Side-chain replacements in an antibody against a HigA antidote protein

A surface that mixes acidic and nonpolar side chains poses a chemical problem: covering its hydrocarbon is favorable, but stripping water from the neighboring carboxylates costs energy. The site studied here, a mostly helical patch on a bacterial addiction module antidote protein of the HigA family, was such a surface. Every structure and every effect on binding described below was computed, and none was measured.

Target sequence: MEMKNPVHPGLLIKECLDDLGVSVAEAAQGLGVTRQQLHKIIAQNSSVTPEMAFRLEKALGGVADTWLKMQMNYDLAQVRDRASSILVKKLTTKTAHL

Starting antibody Fv: VH: QVQLQQWGAGLLKPSETLSLTCAVYGGSLESRKESWIRQPPGKGLEWIGEIYYSVLINYNPSLKSRVTMSVDTSKNQFSLKVSSVTAADTAVYFCARGIRPSSAMDVWGKGTTVTVSS VL: QSVLTQPPSASGTPGQRVSISCSGSSSNIDSYYVWWYQQLPGTAPKLLIFKNNKRPSGVPDRFSGSKSGTSASLAISGLRSEDEADYYCAARDLDFPRVVFGTGTKVTVL

This is the structural model for those sequences.
């Protein structure tokens, strides 16, 4: 909640690859994923899954939990930007016949 | 210009915990790589670890069991702790920061001399 | 553990060219970028070369880097008295994310 501008893990992936001097194509092969899947994550059009987080830990470092927390914080920030349009009623015992 | 200012206790007894802090001026922690490096007297440089984007932390494997790095984004500061120090931990400790597109550390603190007594 | 090996010293007279070797392995120099740092006495290291052969803004073009296979080299042309310093190479290692430094070379201007 408290992160102001959460960073999508795709940006960190790209920064790590640039630091290593490794292309997206080479990284996809090393990660065991398709180039298309990796490009989508870097472009912020796909999420880091638990399996991908584990692959990223092995390939780039950190811990899988951190990779997943970055994705979670980013996703929650997107939802919060539109939170006023998310309509939810409080649950009560009187809603059973509505 | 980005500048780094570092501080911490310089004289320790064996088994104590070393604690150092580095403040970043003229830039944000959340968009860069920060590092800690040490240099024993008369010797070469040893990489301790790095922090990417204030979230991803990697450690030198030979030190990992005793080292903790952390970030306080509200103060724009990052810190190093080394537990269970011995005379082998006597060194000048540097904080440093990388500038894109390089993983190289191009802005360095002035260093903090740490002595572990016998 | 892996270290990058440099000659302990090198010397030259003003105006000469001095070269510093950095010997590594397939696990570091052959696989990753090489950096070079200059350390003047009593000061923090300064970045001199990155990405094998690139100079940051403010570094004179008389400093140049190269890499071939498992070895890298820093050359200082037009040697000046202010170049008297310690020089360190650095690279990542296949034991990623580790960074390894060279053993250091003291350059003396005669």
């Amino acid at each position: 909640m408290e992160m102001k501008n959460p960073v999508h893990p795709g940006l960190l992936i790209k920064e790590c690859l640039d630091d290593l001097g490794v292309s997206v194509a080479e990284a996809a092969q090393g990660l065991g994923v398709t180039r298309q899947q990796l490009h989508k994550i870097i472009a912020q059009n796909s999420s880091v899954t638990p399996e991908m987080a584990f692959r990223l830990e092995k390939a780039l470092g950190g811990v899988a939990d951190t990779w997943l927390k970055m994705q979670m914080n980013y996703d929650l920030a997107q939802v919060r930007d539109r939170a006023s349009s998310i309509l939810v009623k409080k649950l009560t015992t009187k809603t059973a016949h509505l | 210009q980005v500048q780094l200012q570092q501080w911490g206790a310089g004289l320790l007894k064996p088994s104590e915990t070393l604690s150092l802090t580095c403040a970043v001026y003229g830039g944000s922690l959340e968009s860069r790589k920060e590092s800690w490096i040490r240099q024993p007297p008369g010797k070469g440089l040893e990489w301790i670890g790095e922090i990417y984007y204030s979230v991803l932390i990697n450690y030198n494997p030979s030190l990992k069991s005793r080292v903790t790095m952390s970030v306080d984004t509200s103060k724009n500061q990052f810190s190093l702790k080394v537990s269970s120090v011995t005379a082998a931990d006597t060194a000048v400790y540097f904080c440093a920061r990388g500038i894109r597109p390089s993983s190289a550390m191009d802005v360095w603190g002035k260093g903090t001399t740490v002595t572990v007594s016998s | 553990q892996s270290v990058l090996t440099q000659p302990p010293s090198a010397s030259g007279t003003p105006g000469q060219r001095v070269s510093i070797s950095c010997s590594g392995s397939s696990s570091n120099i052959d696989s990753y970028y090489v950096w070079w740092y200059q350390q003047l006495p009593g000061t923090a290291p300064k970045l001199l070369i990155f990405k094998n052969n690139k100079r940051p803004s403010g570094v004179p073009d008389r400093f140049s880097g190269s890499k071939s296979g498992t070895s890298a080299s820093l050359a200082i042309s037009g040697l000046r008295s202010e170049d008297e310093a310690d020089y360190y190479c650095a690279a990542r290692d296949l034991d990623f994310p580790r960074v390894v430094f060279g053993t250091g070379t003291k350059v003396t201007v005669l």

Antibody residues are marked HC (heavy chain) or LC (light chain), with sequential numbering along each chain. In the starting model, HC Tyr52 and Tyr53 of CDR-H2 lay against the target helix bearing Leu12, Glu15 and Asp19, while HC Val55 and Leu56 reached target Met70 and Trp67, respectively. HC Arg100 of CDR-H3 formed a salt bridge with target Glu15. LC Tyr32, Tyr33, Arg92 and Phe96 gathered around target Leu20. Each mutant was compared with its parent, the best design up to that point.

1. HC S103T, in CDR-H3, left the modelled interface about as good as before. The serine had rested against target Asp19 and hydrogen-bonded to it through the backbone. Threonine, which carries an extra methyl group, only grazed that residue, yet the loss had no evident cost. The starting design remained the parent.

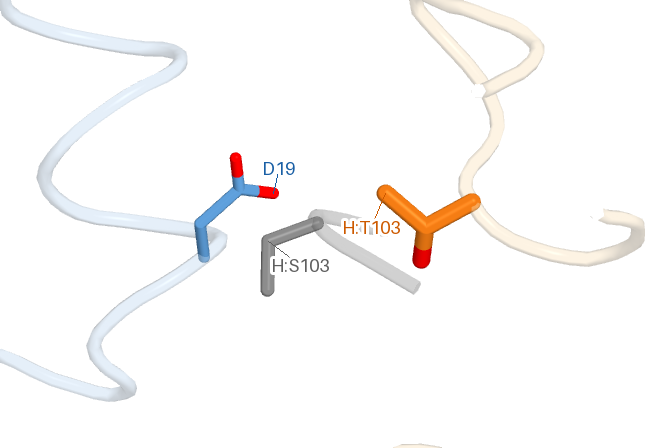
HC S103T beside target Asp19, with the old binder laid onto the new pose, the old side chain in gray, the new one in orange and the target in blue. Each close-up shows one of several predicted models, with close polar atoms joined by dashes; only those that persist from model to model count as bonds in the text.

2. With HC Y52S, L56I and S103W together, the modelled interface deteriorated. HC Tyr52 had covered target Leu12 and Cys16 and hydrogen-bonded to Asp19, while HC Leu56 had sat against target Leu12, Gly62 and Trp67. The mutant could not be placed reliably, so its contacts were unknown. Loss of the ring, altered branching or a bulky indole beside target Asp19 could each have contributed.

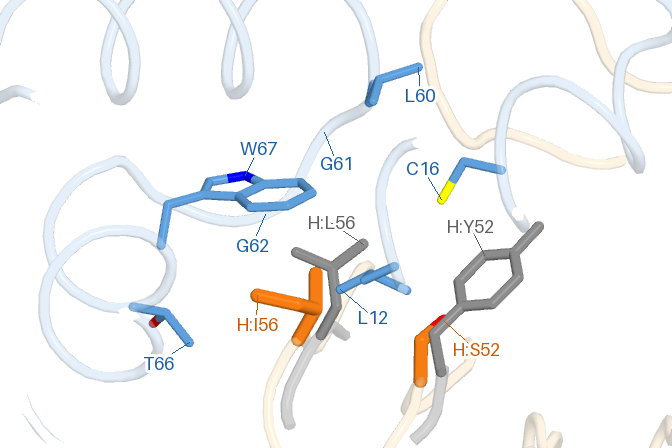
HC L56I and Y52S near target Leu12, Cys16, Gly62 and Trp67.

3. HC L56F alone was expected to reduce affinity. Phenylalanine preserved the nonpolar character of the leucine that had fitted among target Leu12, Gly62 and Trp67, but no trustworthy binding geometry emerged. Hydrophobicity alone was apparently insufficient, perhaps because a larger, rigid ring suited this space poorly.

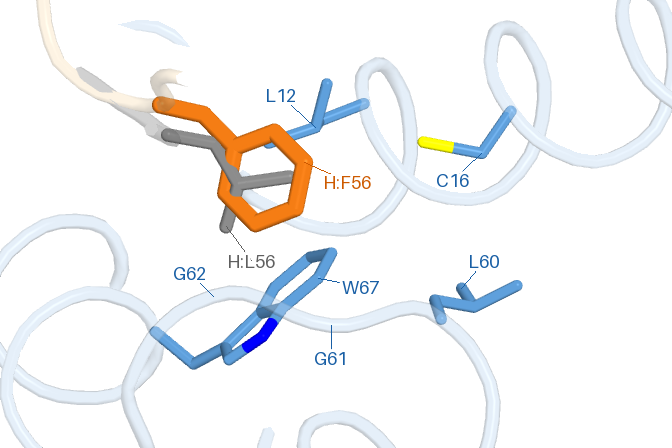
HC L56F among target Leu12, Leu60, Gly62 and Trp67.

4. The CDR-L1 replacement LC Y33A made the modelled interface deteriorate. The tyrosine had lain across target Leu20 and Gly21, where the helix gives way to a loop. Glycine leaves the backbone accessible to a flat ring, and alanine was probably too short to cover it, although the mutant's position on the target was uncertain.

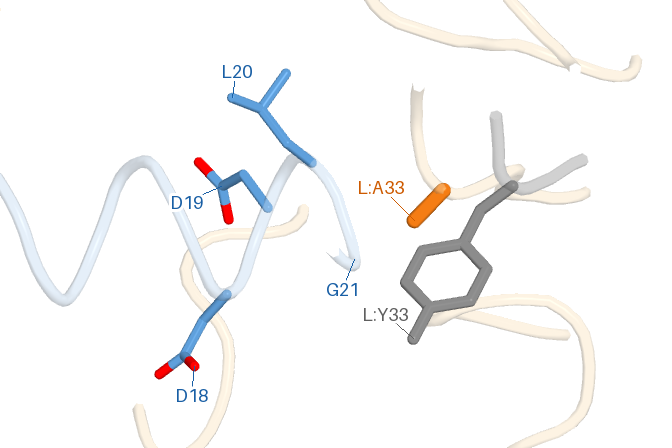
LC Y33A facing target Asp18, Asp19, Leu20 and Gly21.

5. Pairing HC L56Q with HC S103R was expected to reduce affinity. The former put a polar amide where leucine had met target Leu12 and Trp67, and the latter put a long cation where serine had met target Asp19. Burying the amide or accommodating the arginine may have been costly, but the complex was too uncertain to show either.

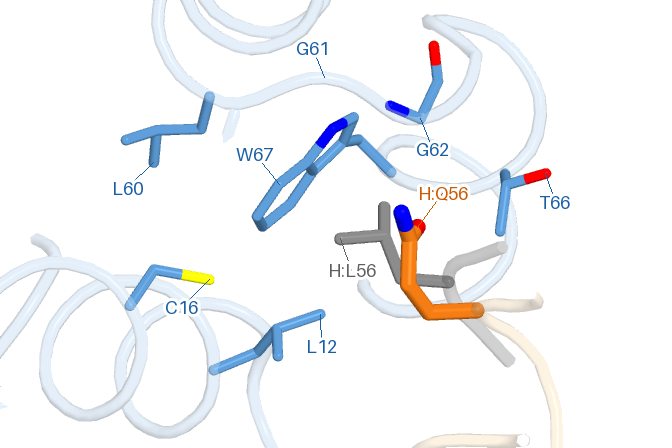
HC L56Q with target Leu12, Gly62, Thr66 and Trp67.

6. When HC Y52L was combined with LC F96N, the modelled interface deteriorated. Leucine could not supply the tyrosine's hydrogen bond to target Asp19. Asparagine offered little nonpolar surface in place of the CDR-L3 phenylalanine, which had touched target Leu20, Ala59 and Leu60. Either loss might have mattered, and no dependable arrangement of the mutant was obtained.

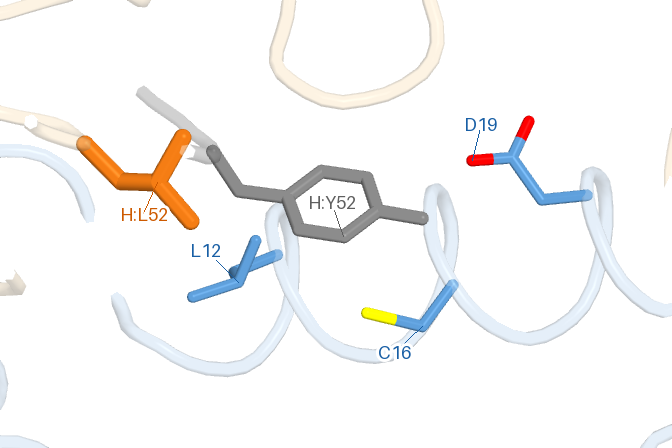
HC Y52L next to target Leu12, Cys16 and Asp19.

7. HC Y52H, HC Y53W and LC F96H together left predicted affinity essentially unchanged. HC His52 scarcely reached the tyrosine's former partners, and LC His96 made no persistent contact. However, HC Trp53 added target Leu12 to the Val7, Leu11 and Glu15 already covered from that position. HC Lys33 gained a salt bridge and HC Ser103 a hydrogen bond to target Asp19, while HC Asn58 bonded to the backbone of target Leu60. Gains plausibly offset losses, and the parent was retained.

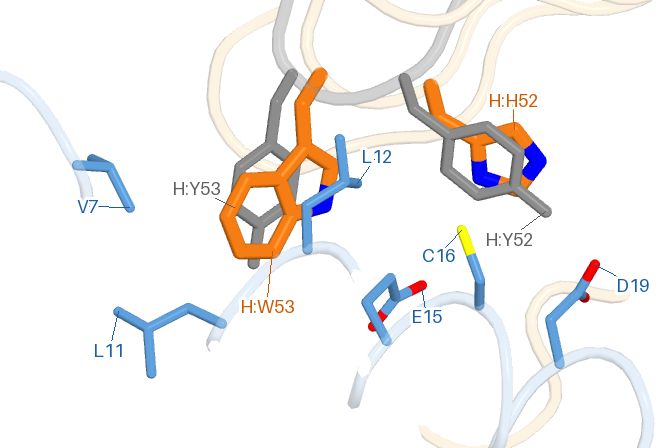
HC Y53W and Y52H alongside target Val7, Leu11, Leu12, Glu15, Cys16 and Asp19.

8. The mutant carrying HC Y52E, Y53G and S103I was expected to reduce affinity sharply. It removed the CDR-H2 rings that had covered the target helix, introduced a carboxylate at a position facing target Asp19, and made the serine near that aspartate nonpolar. Lost packing and charge repulsion were reasonable explanations, though no reliable complex was available to check them.

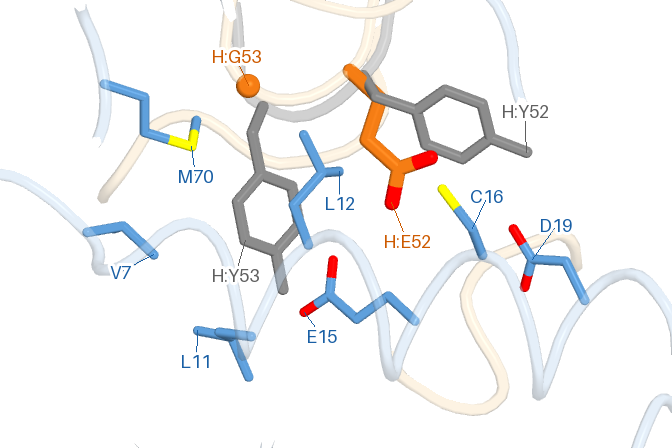
HC Y52E and Y53G near target Val7, Leu12, Glu15 and Asp19.

9. With HC P101K, in CDR-H3, the modelled interface improved. Proline had only brushed target Asp18 and Asp19, whereas lysine lay against Asp18. Target Asp19 also gained a salt bridge from HC Lys33, packing from HC Tyr52 and a backbone hydrogen bond from HC Ser102, although HC Tyr53 lost target Leu11. Positive charge probably suited this acidic stretch, and removing proline may have let the loop settle. This mutant became the parent.

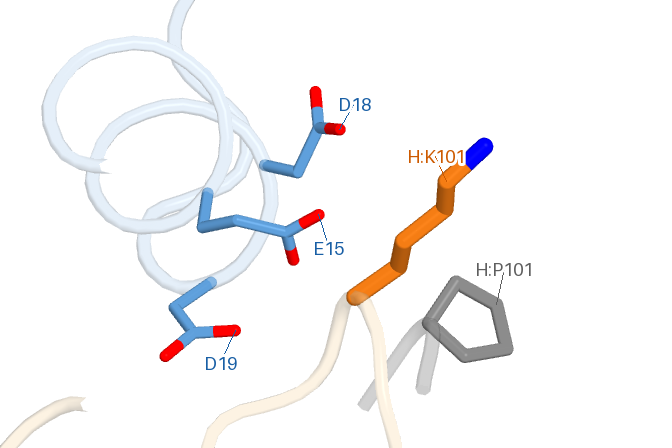
HC P101K beside target Glu15, Asp18 and Asp19.

10. HC Y53W, now made alone, was expected to enhance affinity. In the parent, the tyrosine had touched target Leu12 and Glu15 and hydrogen-bonded to the latter. Tryptophan gave up that bond but kept both neighbors and extended over target Val7 and Leu11, while HC Tyr52 gained contact with Glu15. Broader nonpolar coverage seemed to outweigh the hydrogen bond, and the replacement was carried forward.

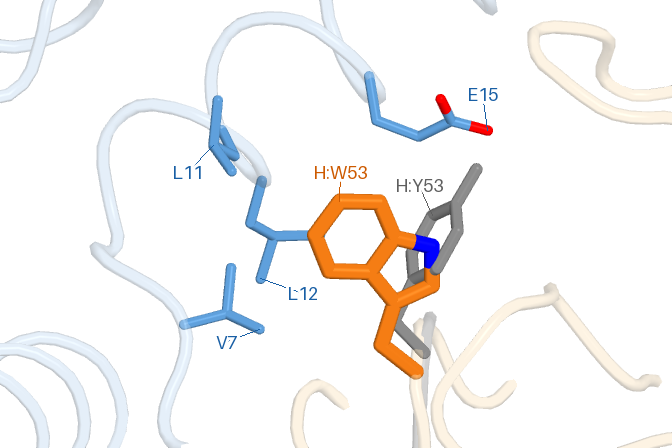
HC Y53W with target Val7, Leu11, Leu12 and Glu15.

11. After HC S54T, HC L56H and LC F96D, the modelled interface deteriorated. Neither residue at HC position 54 engaged the target consistently. HC His56 stayed against target Leu12, Gly61 and Trp67 and exchanged Gly62 for Leu60, hydrogen-bonding to its backbone. LC Asp96 lost the phenylalanine's contacts with target Leu20, Ala59 and Leu60, although LC Pro97 now touched Leu60. A carboxylate probably suited that nonpolar patch poorly, but its effect was not isolated.

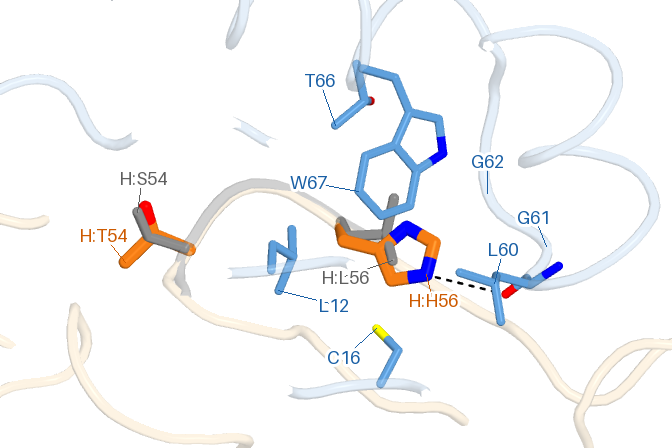
HC L56H and S54T near target Leu12, Leu60, Gly61 and Trp67.

12. HC Y52K with HC N58L improved the modelled interface. Lysine kept only target Cys16 from the tyrosine's broad footprint, but replaced the hydrogen bond to Asp19 with a salt bridge. HC Lys33 now lay against target Glu15 and Asp19 and gained a salt bridge to Glu15. HC Leu58 still touched target Gly61, without the asparagine's bonds to the backbone of Leu60 and Gly62, and HC Leu56 lost target Gly61 and Gly62. Charge pairing may have repaid these losses. Both replacements entered the parent.

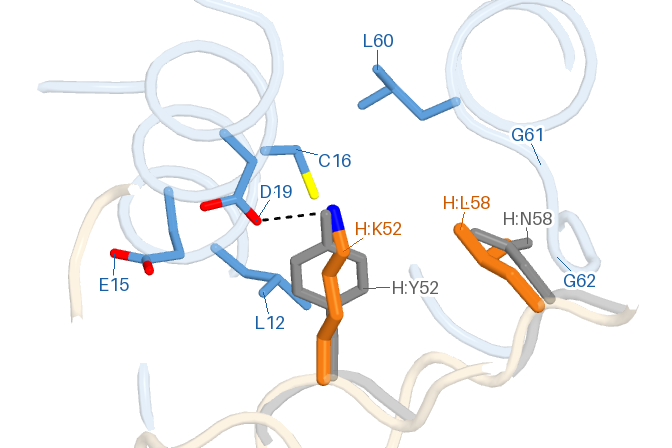
HC Y52K and N58L with target Glu15, Cys16, Asp19, Leu60, Gly61 and Gly62.

13. The combination of HC S31R, LC S31K and LC R92Q was expected to enhance affinity. In CDR-H1, HC Arg31 reached target Val7, where serine had made no lasting contact. LC position 31 remained unengaged, and LC Gln92 met target Leu20 as arginine had. Target Asp19 gained contact with LC Tyr33, but lost a hydrogen bond between its backbone and HC Ser103 and lay near the like-charged HC Glu50. These mixed changes did not clearly explain the result. All three replacements were kept.

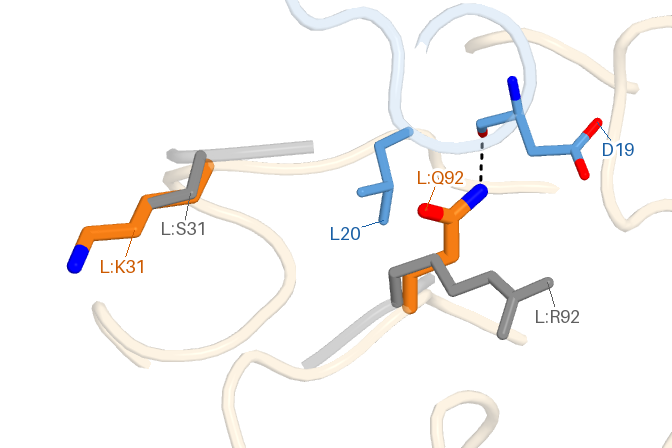
LC R92Q and S31K shown with target Asp19 and Leu20.

14. The reversion HC L58N made little difference to predicted affinity. Asparagine kept the contact with target Gly61 and restored hydrogen bonds to the backbone of Leu60 and Gly62. HC Leu56 regained target Gly62, while HC Glu50 and LC Tyr33 both parted from target Asp19. The restored bonds may merely have replaced bonds to water. The parent kept its leucine.

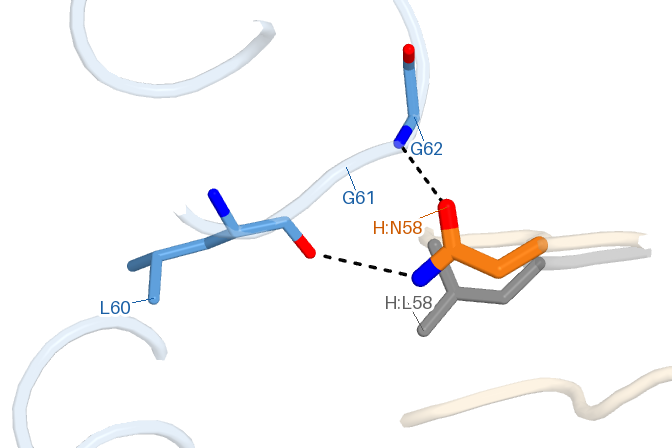
HC L58N beside target Leu60, Gly61 and Gly62.

15. The reversion HC K52Y caused the modelled interface to deteriorate. Tyrosine spread over target Leu12, Glu15, Cys16 and Asp19, but offered Asp19 a neutral hydrogen bond in place of lysine's salt bridge. In this background, charge pairing appeared more valuable than wider contact. Together with mutant 14, this pointed to lysine as the useful replacement in mutant 12, and it was retained.

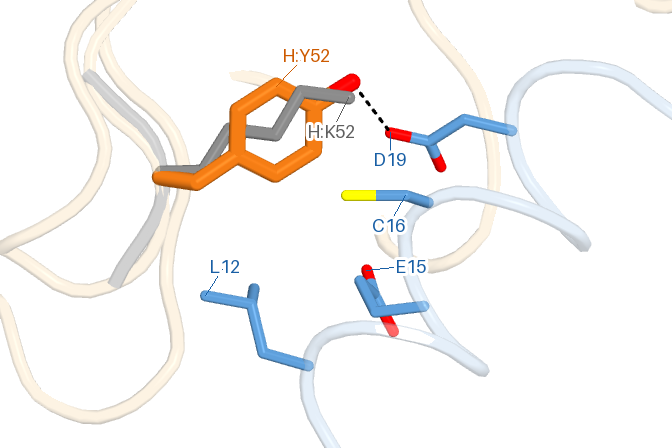
HC K52Y facing target Leu12, Glu15, Cys16 and Asp19.

16. LC D30G, Y33G and Q92R were jointly expected to reduce affinity. LC position 30 had no stable contact before or after, and LC Arg92 still met target Leu20. LC Gly33 lost the tyrosine's coverage of target Asp19, Leu20 and Gly21. Elsewhere, HC Arg31 lost target Val7 and HC Val55 lost target Thr66, although target Asp19 regained its bond from HC Ser103 and no longer lay near HC Glu50. The missing ring was a likely contributor, given mutant 4.

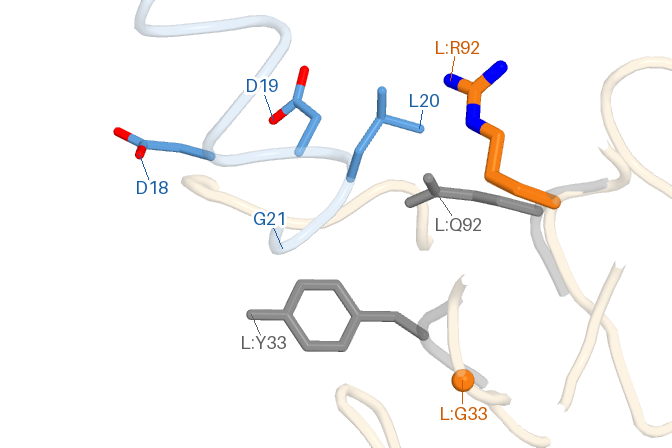
LC Y33G and Q92R near target Asp18, Asp19, Leu20 and Gly21.

Mutant 13 was the best design overall, with a confidently modelled interface that was greatly improved over the start. It carried HC S31R, Y52K, Y53W, N58L and P101K, together with LC S31K and R92Q.

Final sequences: VH: QVQLQQWGAGLLKPSETLSLTCAVYGGSLERRKESWIRQPPGKGLEWIGEIKWSVLILYNPSLKSRVTMSVDTSKNQFSLKVSSVTAADTAVYFCARGIRKSSAMDVWGKGTTVTVSS VL: QSVLTQPPSASGTPGQRVSISCSGSSSNIDKYYVWWYQQLPGTAPKLLIFKNNKRPSGVPDRFSGSKSGTSASLAISGLRSEDEADYYCAAQDLDFPRVVFGTGTKVTVL

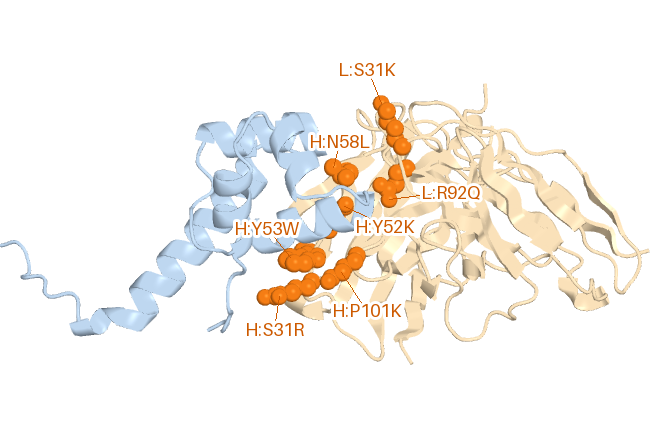
The whole final complex, with the target in pale blue, the antibody in pale orange and side chains that differ from the start as orange spheres.

Against this target, the predictions favored positive charge along the acidic helix: lysines at HC 33 and 52 paired with target Asp19, the former also with Glu15, and a lysine at HC 101 lay beside target Asp18. Around these charges they favored broad nonpolar coverage, with tryptophan at HC 53 over target Val7, Leu11 and Leu12, leucine at HC 56 against target Trp67, and tyrosine at LC 33 across target Leu20 and Gly21. Phenylalanine at LC 96 appeared to suit target Leu60, though it was only varied in combinations, and HC 58 accepted either leucine or asparagine. The predictions disfavored small residues at LC 33 and phenylalanine at HC 56. On the weaker evidence of combined replacements, they also disfavored acidic residues at HC 52 or LC 96, glycine at HC 53, polar residues at HC 56 and bulky ones at HC 103.